# Side-chain swaps in a nanobody against H/ACA ribonucleoprotein complex subunit 2

The target was H/ACA ribonucleoprotein complex subunit 2 from Perkinsus.

Target sequence: MSDTETPSTTLYVSPIADPLMGGKLNARAMKLVKKAATSKNLRRGVPEVLKAIRKGQKGMVLLAADVYPVDVIAHVPAYCEKKGIPYAYVPSRQALGTACQTKRAASVVLVTEPKEDSTYTKTYEQVHKGVVAINPYL

Starting nanobody, numbered sequentially along the chain: QVQLQESGGGLVQAGGSLRLSCAASGSSLSKYHSTWYRQAPGKQREWVATMTPSGEIFYASSVEGRFTLSRDNAKNTVYLQMNSLKPEDTAVYYCNLRKGGTHYWGQGTQVTVSS

A model of the two together, with the target as the first chain:
Amino acid sequence: MSDTETPSTTLYVSPIADPLMGGKLNARAMKLVKKAATSKNLRRGVPEVLKAIRKGQKGMVLLAADVYPVDVIAHVPAYCEKKGIPYAYVPSRQALGTACQTKRAASVVLVTEPKEDSTYTKTYEQVHKGVVAINPYL
Amino acid sequence: QVQLQESGGGLVQAGGSLRLSCAASGSSLSKYHSTWYRQAPGKQREWVATMTPSGEIFYASSVEGRFTLSRDNAKNTVYLQMNSLKPEDTAVYYCNLRKGGTHYWGQGTQVTVSS
Repeated sequence: MSDTETPSTTLYVSPIADPLMGGKLNARAMKLVKKAATSKNLRRGVPEVLKAIRKGQKGMVLLAADVYPVDVIAHVPAYCEKKGIPYAYVPSRQALGTACQTKRAASVVLVTEPKEDSTYTKTYEQVHKGVVAINPYL
Repeated sequence: QVQLQESGGGLVQAGGSLRLSCAASGSSLSKYHSTWYRQAPGKQREWVATMTPSGEIFYASSVEGRFTLSRDNAKNTVYLQMNSLKPEDTAVYYCNLRKGGTHYWGQGTQVTVSS
């Protein structure tokens, strides 16, 4: 069979950068992350995101497509699929980090599912619809 | 039984345009997410564009601004208009209908963009 499951050392992005958001959906996703961060409804970083999902936290995961080395986040999509958590890639870890209101880049975030009339509910629903639409594993 | 037939592929010079069609039979397109994927030799299949049942459209960043997805419900056909084509757009393009976890796939149509 074909394949190239063996990644190159620094640029293994192909299977883990799908689906990758376009500019309009990405802009909404960055707005969502900022709102969630402001209301403390955001988990950031691989260990924290996976721990929250393991404990039953519902929400939506956004991964940066430009993470180097890719091994850091390579297992996150499969775990999300197993747990029924929607996910998609955004183009830039710097933009994702800025949306988290930090000067550091962010490789992965979990936006927690909003409760009732959270300030970010409408934006969450818009991004969630797009993620479900573009992700073939959902 | 849902069946999909892609057409419209071919050889085109860089900067040129092609229009891909995906005709569906056995069910209405409007019940499904309608998606184009592409796969270049030796690479993983890549998402290109999706239209939801209600008509919202999403594009991958690599094609946004150059490709346009549209649907004609009377002909039960989804179209991908590809403008400003580049050699890196060379691939087999696949049409997909998805509802929940169920997928229907076409056999693909080859697009080759020469420089």

All structures and binding effects here were computed rather than measured, and may be mistaken.

## T52L

Introducing T52L into the binder lowered its predicted affinity for the target. Thr52, in CDR2, had only grazed target Ala133, and with the larger, nonpolar leucine the binder could not be placed reliably. So faint an original contact did not explain the drop.

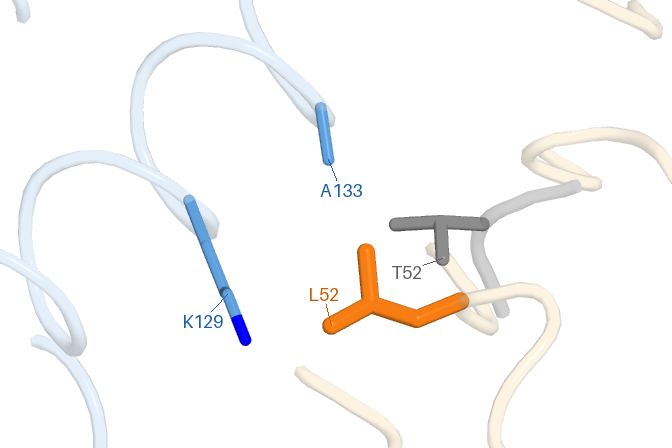
T52L beside target Lys129 and Ala133, with the old side chain gray, the new one orange and target residues blue. Throughout, dashed lines are the polar contacts of just the one model drawn; the text counts only contacts that most of the models share.

## R98S

The R98S variant, set against the current lead (still the starting design), was a weaker predicted binder. In CDR3, Arg98 had hydrogen-bonded to the backbone of target Val132 and Ala133 and rested against Pro136. The variant had no dependable pose, and serine was probably too short to reach those backbone groups.

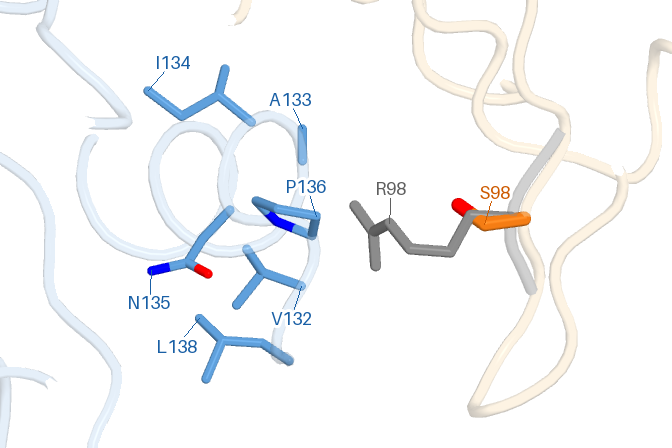
R98S overlaid on the earlier pose, with target Val132, Ala133 and Pro136.

## K31S+H33D+G100R

The K31S+H33D+G100R variant's predicted affinity decreased. In CDR1, Lys31 had made no lasting contact and His33 had leaned on target Ala133, while Gly100 in CDR3 had brushed target Leu138. The swaps changed the charge of both loops and left the binding mode uncertain, so none could be singled out.

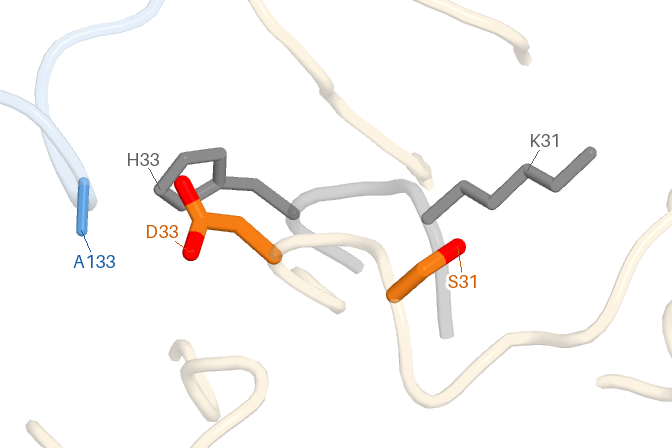
H33D and K31S, shown with target Ala133.

## E56Q+F58L+R98Y

For E56Q+F58L+R98Y, the model expected binding to fall. Glutamine removed the charge that had paired binder Glu56 with target Lys129. Leucine replaced the Phe58 ring that had covered target Leu25, Gly130, Ala133 and Ile134, and tyrosine replaced the backbone-binding Arg98. Any of these could have mattered, and no convincing complex emerged.

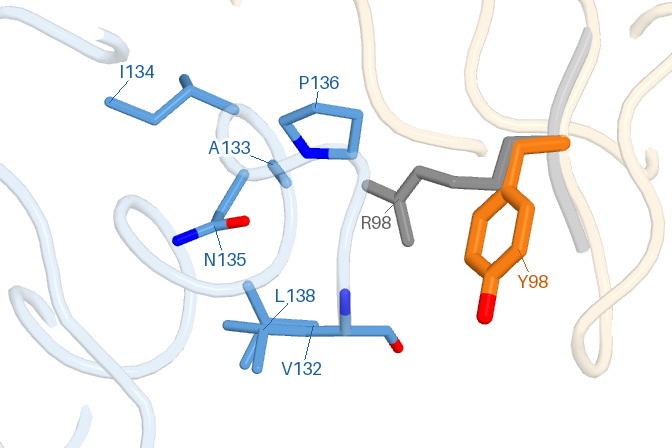
R98Y superimposed on the earlier pose, near target Val132, Ala133 and Pro136.

## R98K+G100L

When R98K+G100L was introduced into the current lead, modelled binding was weakened, and the pose became uncertain. Lysine kept the charge of binder Arg98 but lacked its guanidinium group, which can donate hydrogen bonds to neighbouring carbonyls at once. Charge alone may have been insufficient, although replacing flexible Gly100 near target Leu138 could also have been responsible.

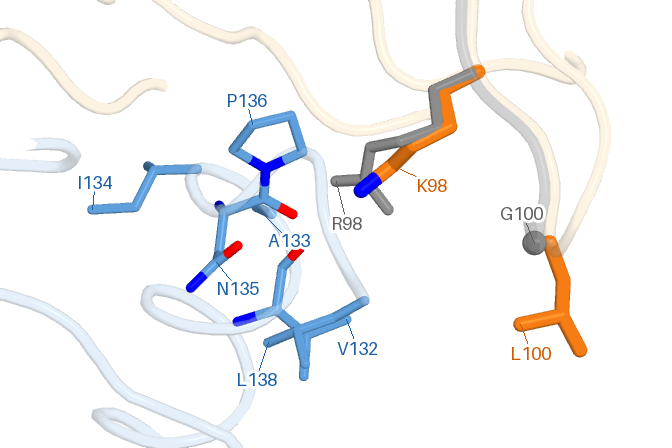
R98K and G100L overlaid on the earlier pose, with target Val132, Ala133, Pro136 and Leu138.

## T50F+E56D+R98I

With T50F+E56D+R98I in place, predicted binding was weaker than for the current lead. The swaps put a bulky ring where binder Thr50 had met target Ala133, shortened the acid paired with target Lys129, and removed side-chain hydrogen bonding at binder position 98. No reliable structure resulted, and their separate effects remained unknown.

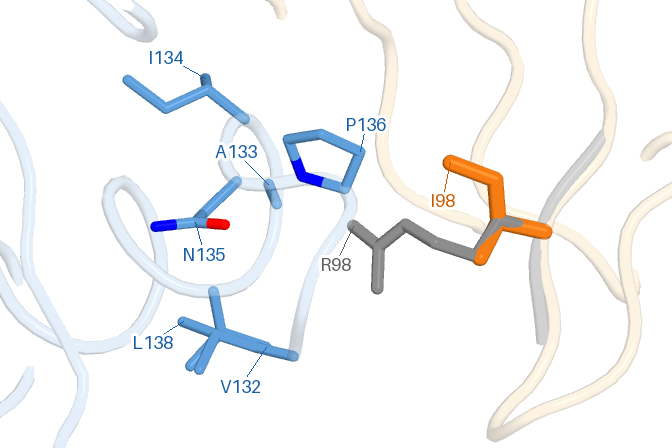
R98I placed on the earlier pose, beside target Val132, Ala133 and Pro136.

## S54D+F58Y

Introducing S54D+F58Y into the binder raised its predicted affinity. Ser54 in CDR2 had lacked a stable partner, whereas Asp54 formed a salt bridge with target Lys129, and binder Glu56 lost its own bridge to that lysine. Binder Tyr58 covered target Leu25, Gly130, Ala133 and Ile134 as phenylalanine had, keeping the flat ring and adding a hydroxyl. Either swap could have supplied the gain, and both were carried forward in the current lead.

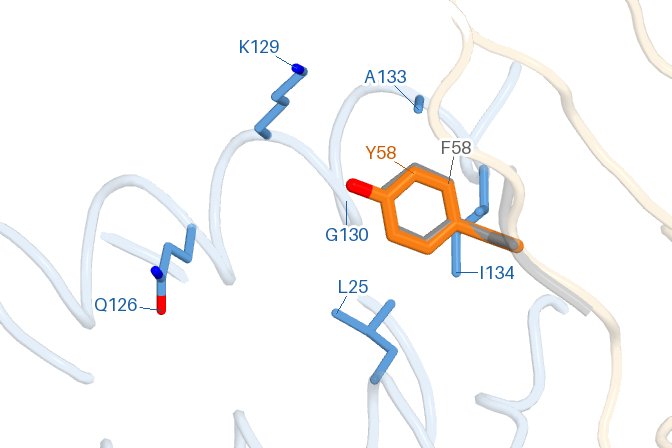
F58Y against target Leu25, Gly130, Ala133 and Ile134.

## Y58L

The Y58L variant, set against the current lead, was predicted to be a far weaker binder. Binder Tyr58 had spanned two target helices, touching Leu25 on one and Gly130, Ala133 and Ile134 on the other. Leucine gave no trustworthy pose. This isolated swap suggested that hydrophobicity was not enough, and that a broad ring better suited the surface around a helical glycine.

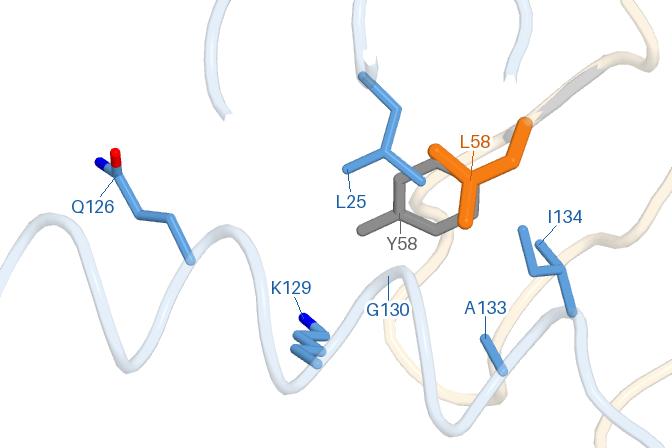
Y58L overlaid on the earlier pose, with target Leu25, Gly130, Ala133 and Ile134.

## I57V+Y58V+Y59F

The I57V+Y58V+Y59F variant's computed affinity decreased sharply, and its placement was unresolved. Binder Ile57 had only skimmed target Lys24, and binder Tyr59 had bonded to target Gly22 through backbone atoms that phenylalanine also has. Losing the Tyr58 ring was the likeliest cause, given Y58L, though it was not isolated here.

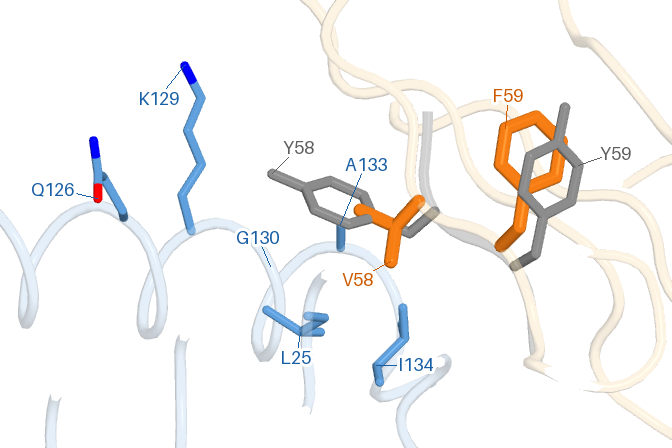
Y58V and Y59F, shown with target Leu25, Gly130, Ala133 and Ile134.

## I57T

For I57T, the model expected binding to rise. Where Ile57 in CDR2 had hardly reached target Lys24, Thr57 made a backbone hydrogen bond to it. Threonine kept the branched shape in a smaller, more polar form, which may have let this stretch settle closer to the lysine. The swap joined S54D and F58Y in the current lead.

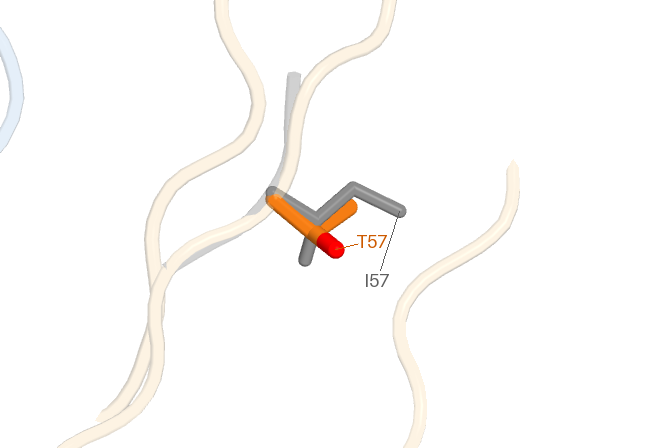
I57T with the previous binder overlaid on the new pose, and no target residue near enough to be drawn.

## L29V+H33N

When L29V+H33N was introduced into the current lead, predicted binding was weakened. Binder position 29 had no steady contact in either form, and Asn33 only grazed target Ala133, against which histidine had packed. The hydrogen bonds from binder Thr57 to target Lys24 and from binder Arg98 to the backbone of target Leu138 also disappeared, suggesting that the CDR1 changes were felt in the other loops.

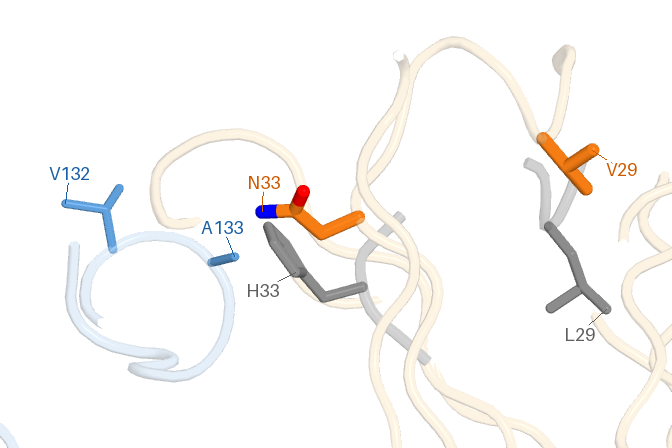
H33N and L29V, shown with target Val132 and Ala133.

## T52L on the current lead

With T52L in place, modelled binding was weaker than for the current lead. Binder Thr52 had by now rested on target Lys129, and leucine reached both Lys129 and Ala133. Binder Tyr37, Trp47 and Tyr58 gained contacts, but Tyr58 left target Ala133 and binder Arg98 lost its bond to target Leu138. The added contacts apparently did not repay those losses.

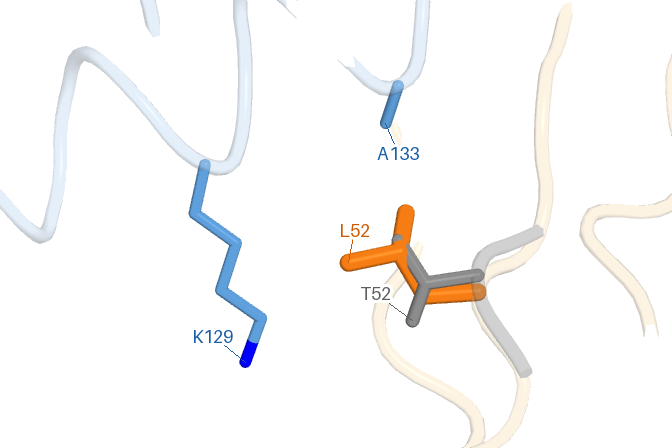
T52L beside target Lys129 and Ala133.

## H103Y

Introducing H103Y into the binder lowered its predicted affinity. His103 in CDR3 had lain against target Pro136 and hydrogen-bonded to its backbone, while Tyr103 made no lasting contact. Binder Arg98 also let go of target Pro136 and Leu138, although framework Tyr37 and Trp47 gained contacts. The longer tyrosine probably could not put a donor where histidine had.

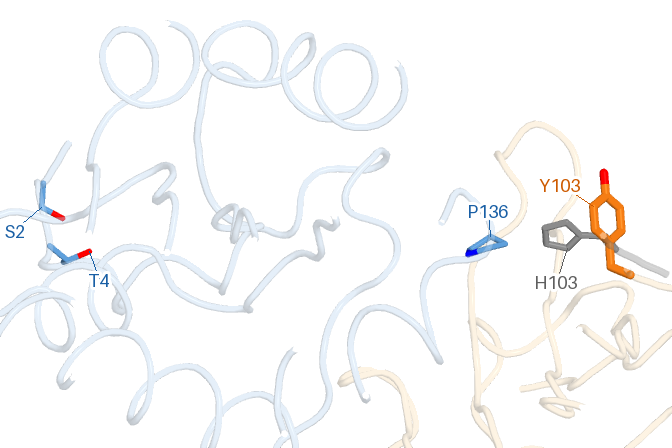
H103Y with target Ser2, Thr4 and Pro136.

## Y32N+H33D+Y59Q

The Y32N+H33D+Y59Q variant, set against the current lead, was a much weaker predicted binder. Local contacts did not explain this: binder position 32 still had no stable partner, 33 still met target Ala133, and 59 still brushed target Gly22.

The whole pose shifted, however. Framework Tyr37 and Trp47 gained contacts, while binder Tyr58 came off target Ala133 and Ile134 and binder Arg98 lost its bond to target Val132.

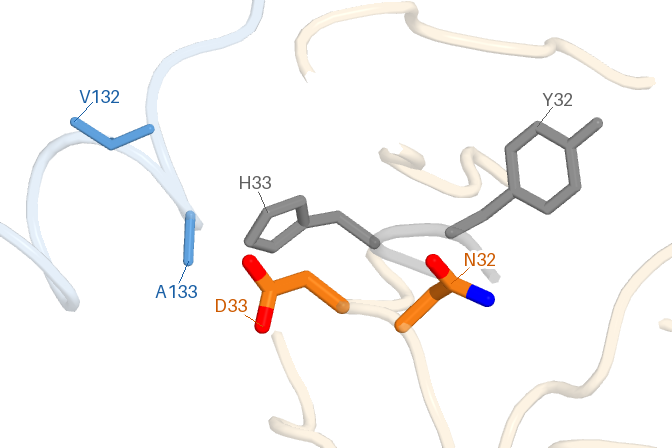
H33D and Y32N, shown with target Val132 and Ala133.

## T52S+R98N

The T52S+R98N variant's predicted affinity decreased greatly. Binder Arg98 had bonded to the backbone of target Val132, Ala133 and Leu138 and lain against Pro136, and the shorter Asn98 kept none of this. Binder Ser52 gave up the packing on target Lys129, and the bond from binder Thr57 to target Lys24 vanished. New framework contacts did not compensate. Losing arginine was the probable main cost, in line with R98S.

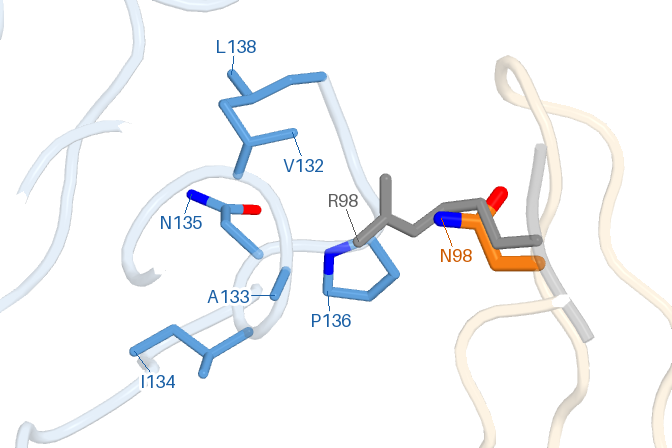
R98N with target Val132, Ala133, Pro136 and Leu138.

## H33D+T52L+Y59Q

For H33D+T52L+Y59Q, the model expected binding to rise substantially, and the variant became the current lead. Binder Asp33 stayed on target Ala133, Leu52 only skimmed target Lys129 and Ala133, and Gln59 formed a main-chain hydrogen bond with target Gly22, which Tyr59 had only brushed in the previous lead.

The pose shifted, letting framework Tyr37 engage target Ile134 and Pro136 and framework Trp47 bond to target Asp18. In exchange, binder Asp54 lost its salt bridge, and binder Thr50 and Tyr58 left target Ala133.

T52L alone had twice lowered predicted binding, and H33D and Y59Q had fared badly alongside Y32N. The gain therefore seemed to depend on the combination and the pose it allowed.

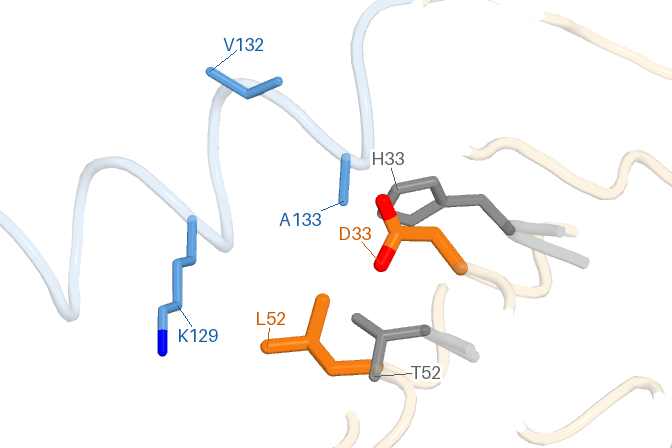
H33D and T52L with target Lys129, Val132 and Ala133.

## T50W+Q59H+H103I

When T50W+Q59H+H103I was introduced into the current lead, predicted binding was severely weakened, and no credible pose remained. Tryptophan may have been too large where binder Thr50 had met target Ile134, and isoleucine could not reproduce the side-chain hydrogen bonding of binder His103 at target Pro136. Binder Gln59 had held target Gly22 through its backbone, so the effect of that swap was harder to judge.

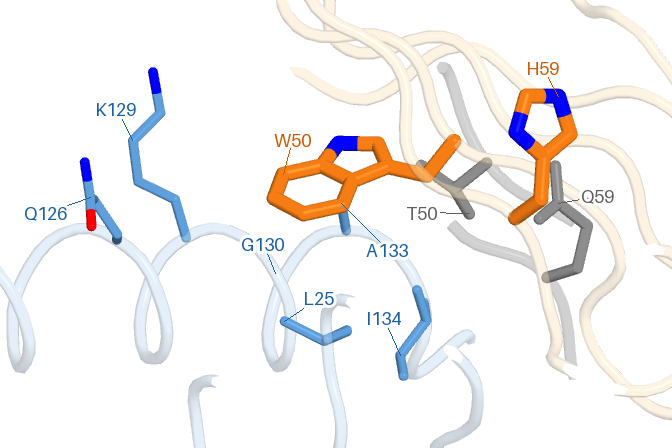
T50W and Q59H, shown with target Leu25, Gly130, Ala133 and Ile134.

## D33G+G101S

With D33G+G101S in place, computed binding was far weaker than for the current lead. Binder Gly33 lost the contact with target Ala133, and Ser101 lost glycine's light touch on target Leu138. Binder Arg98 gained contacts, but Trp47 came away from target Asp18 and Pro19, and Gln59 from target Gly22. Adding a glycine to one loop and removing one from another may have altered how the binder sat.

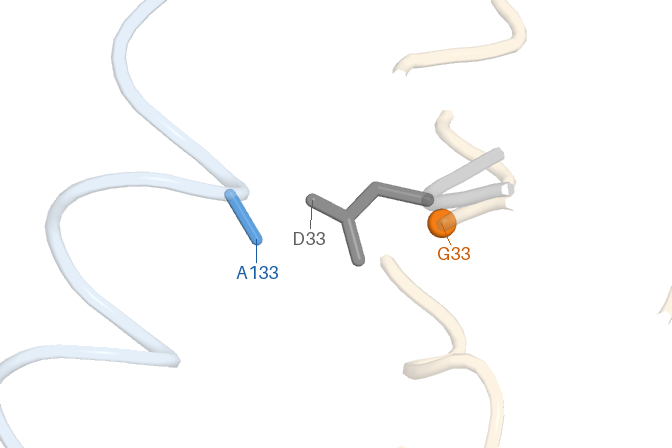
D33G beside target Ala133.

## H33D+T52L+S54D+I57T+F58Y+Y59Q

The best design overall carried these six swaps and was predicted to bind far better than the start, in a confidently modelled pose.

Final sequence: QVQLQESGGGLVQAGGSLRLSCAASGSSLSKYDSTWYRQAPGKQREWVATMLPDGETYQASSVEGRFTLSRDNAKNTVYLQMNSLKPEDTAVYYCNLRKGGTHYWGQGTQVTVSS

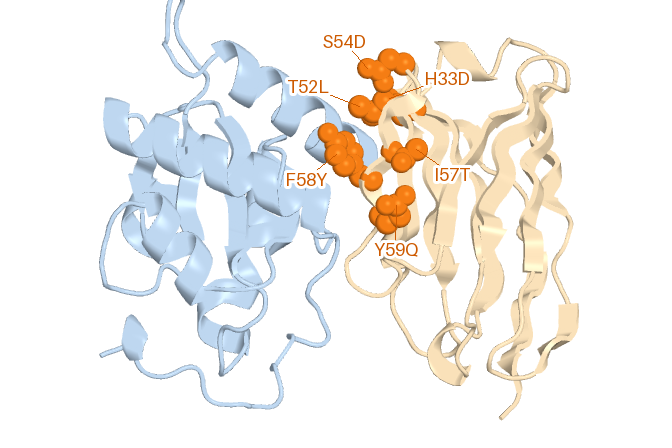
The whole final complex, with the target pale blue, the binder pale orange and side chains that differ from the start as orange spheres.

The predictions favored an aromatic ring at binder position 58, where tyrosine finally lay against target Lys24, Leu25 and Gly130 and hydrogen-bonded to Arg28. Beside it, small, polar Thr57 was preferred to isoleucine, and acidic Glu56 paired with target Lys24 and Arg28. Binder Gln59 and Ser61 held target Gly22 and Leu20 backbone to backbone.

At the target's C-terminal end, the predictions favored donors able to reach exposed backbone: the long binder Arg98 at target Leu138 and the compact His103 at target Pro136. Framework aromatics completed the interface, with Tyr37 and Trp105 on target Pro136 and Trp47 on target Pro19, Leu20 and Ile134.

The predictions argued against an aliphatic residue at binder position 58 and against replacing Arg98 or His103. Bulky rings at 50 and glycine or asparagine at 33 also fared poorly, though only tested alongside other swaps. Asp33, Leu52 and Gln59 were favored only as a set.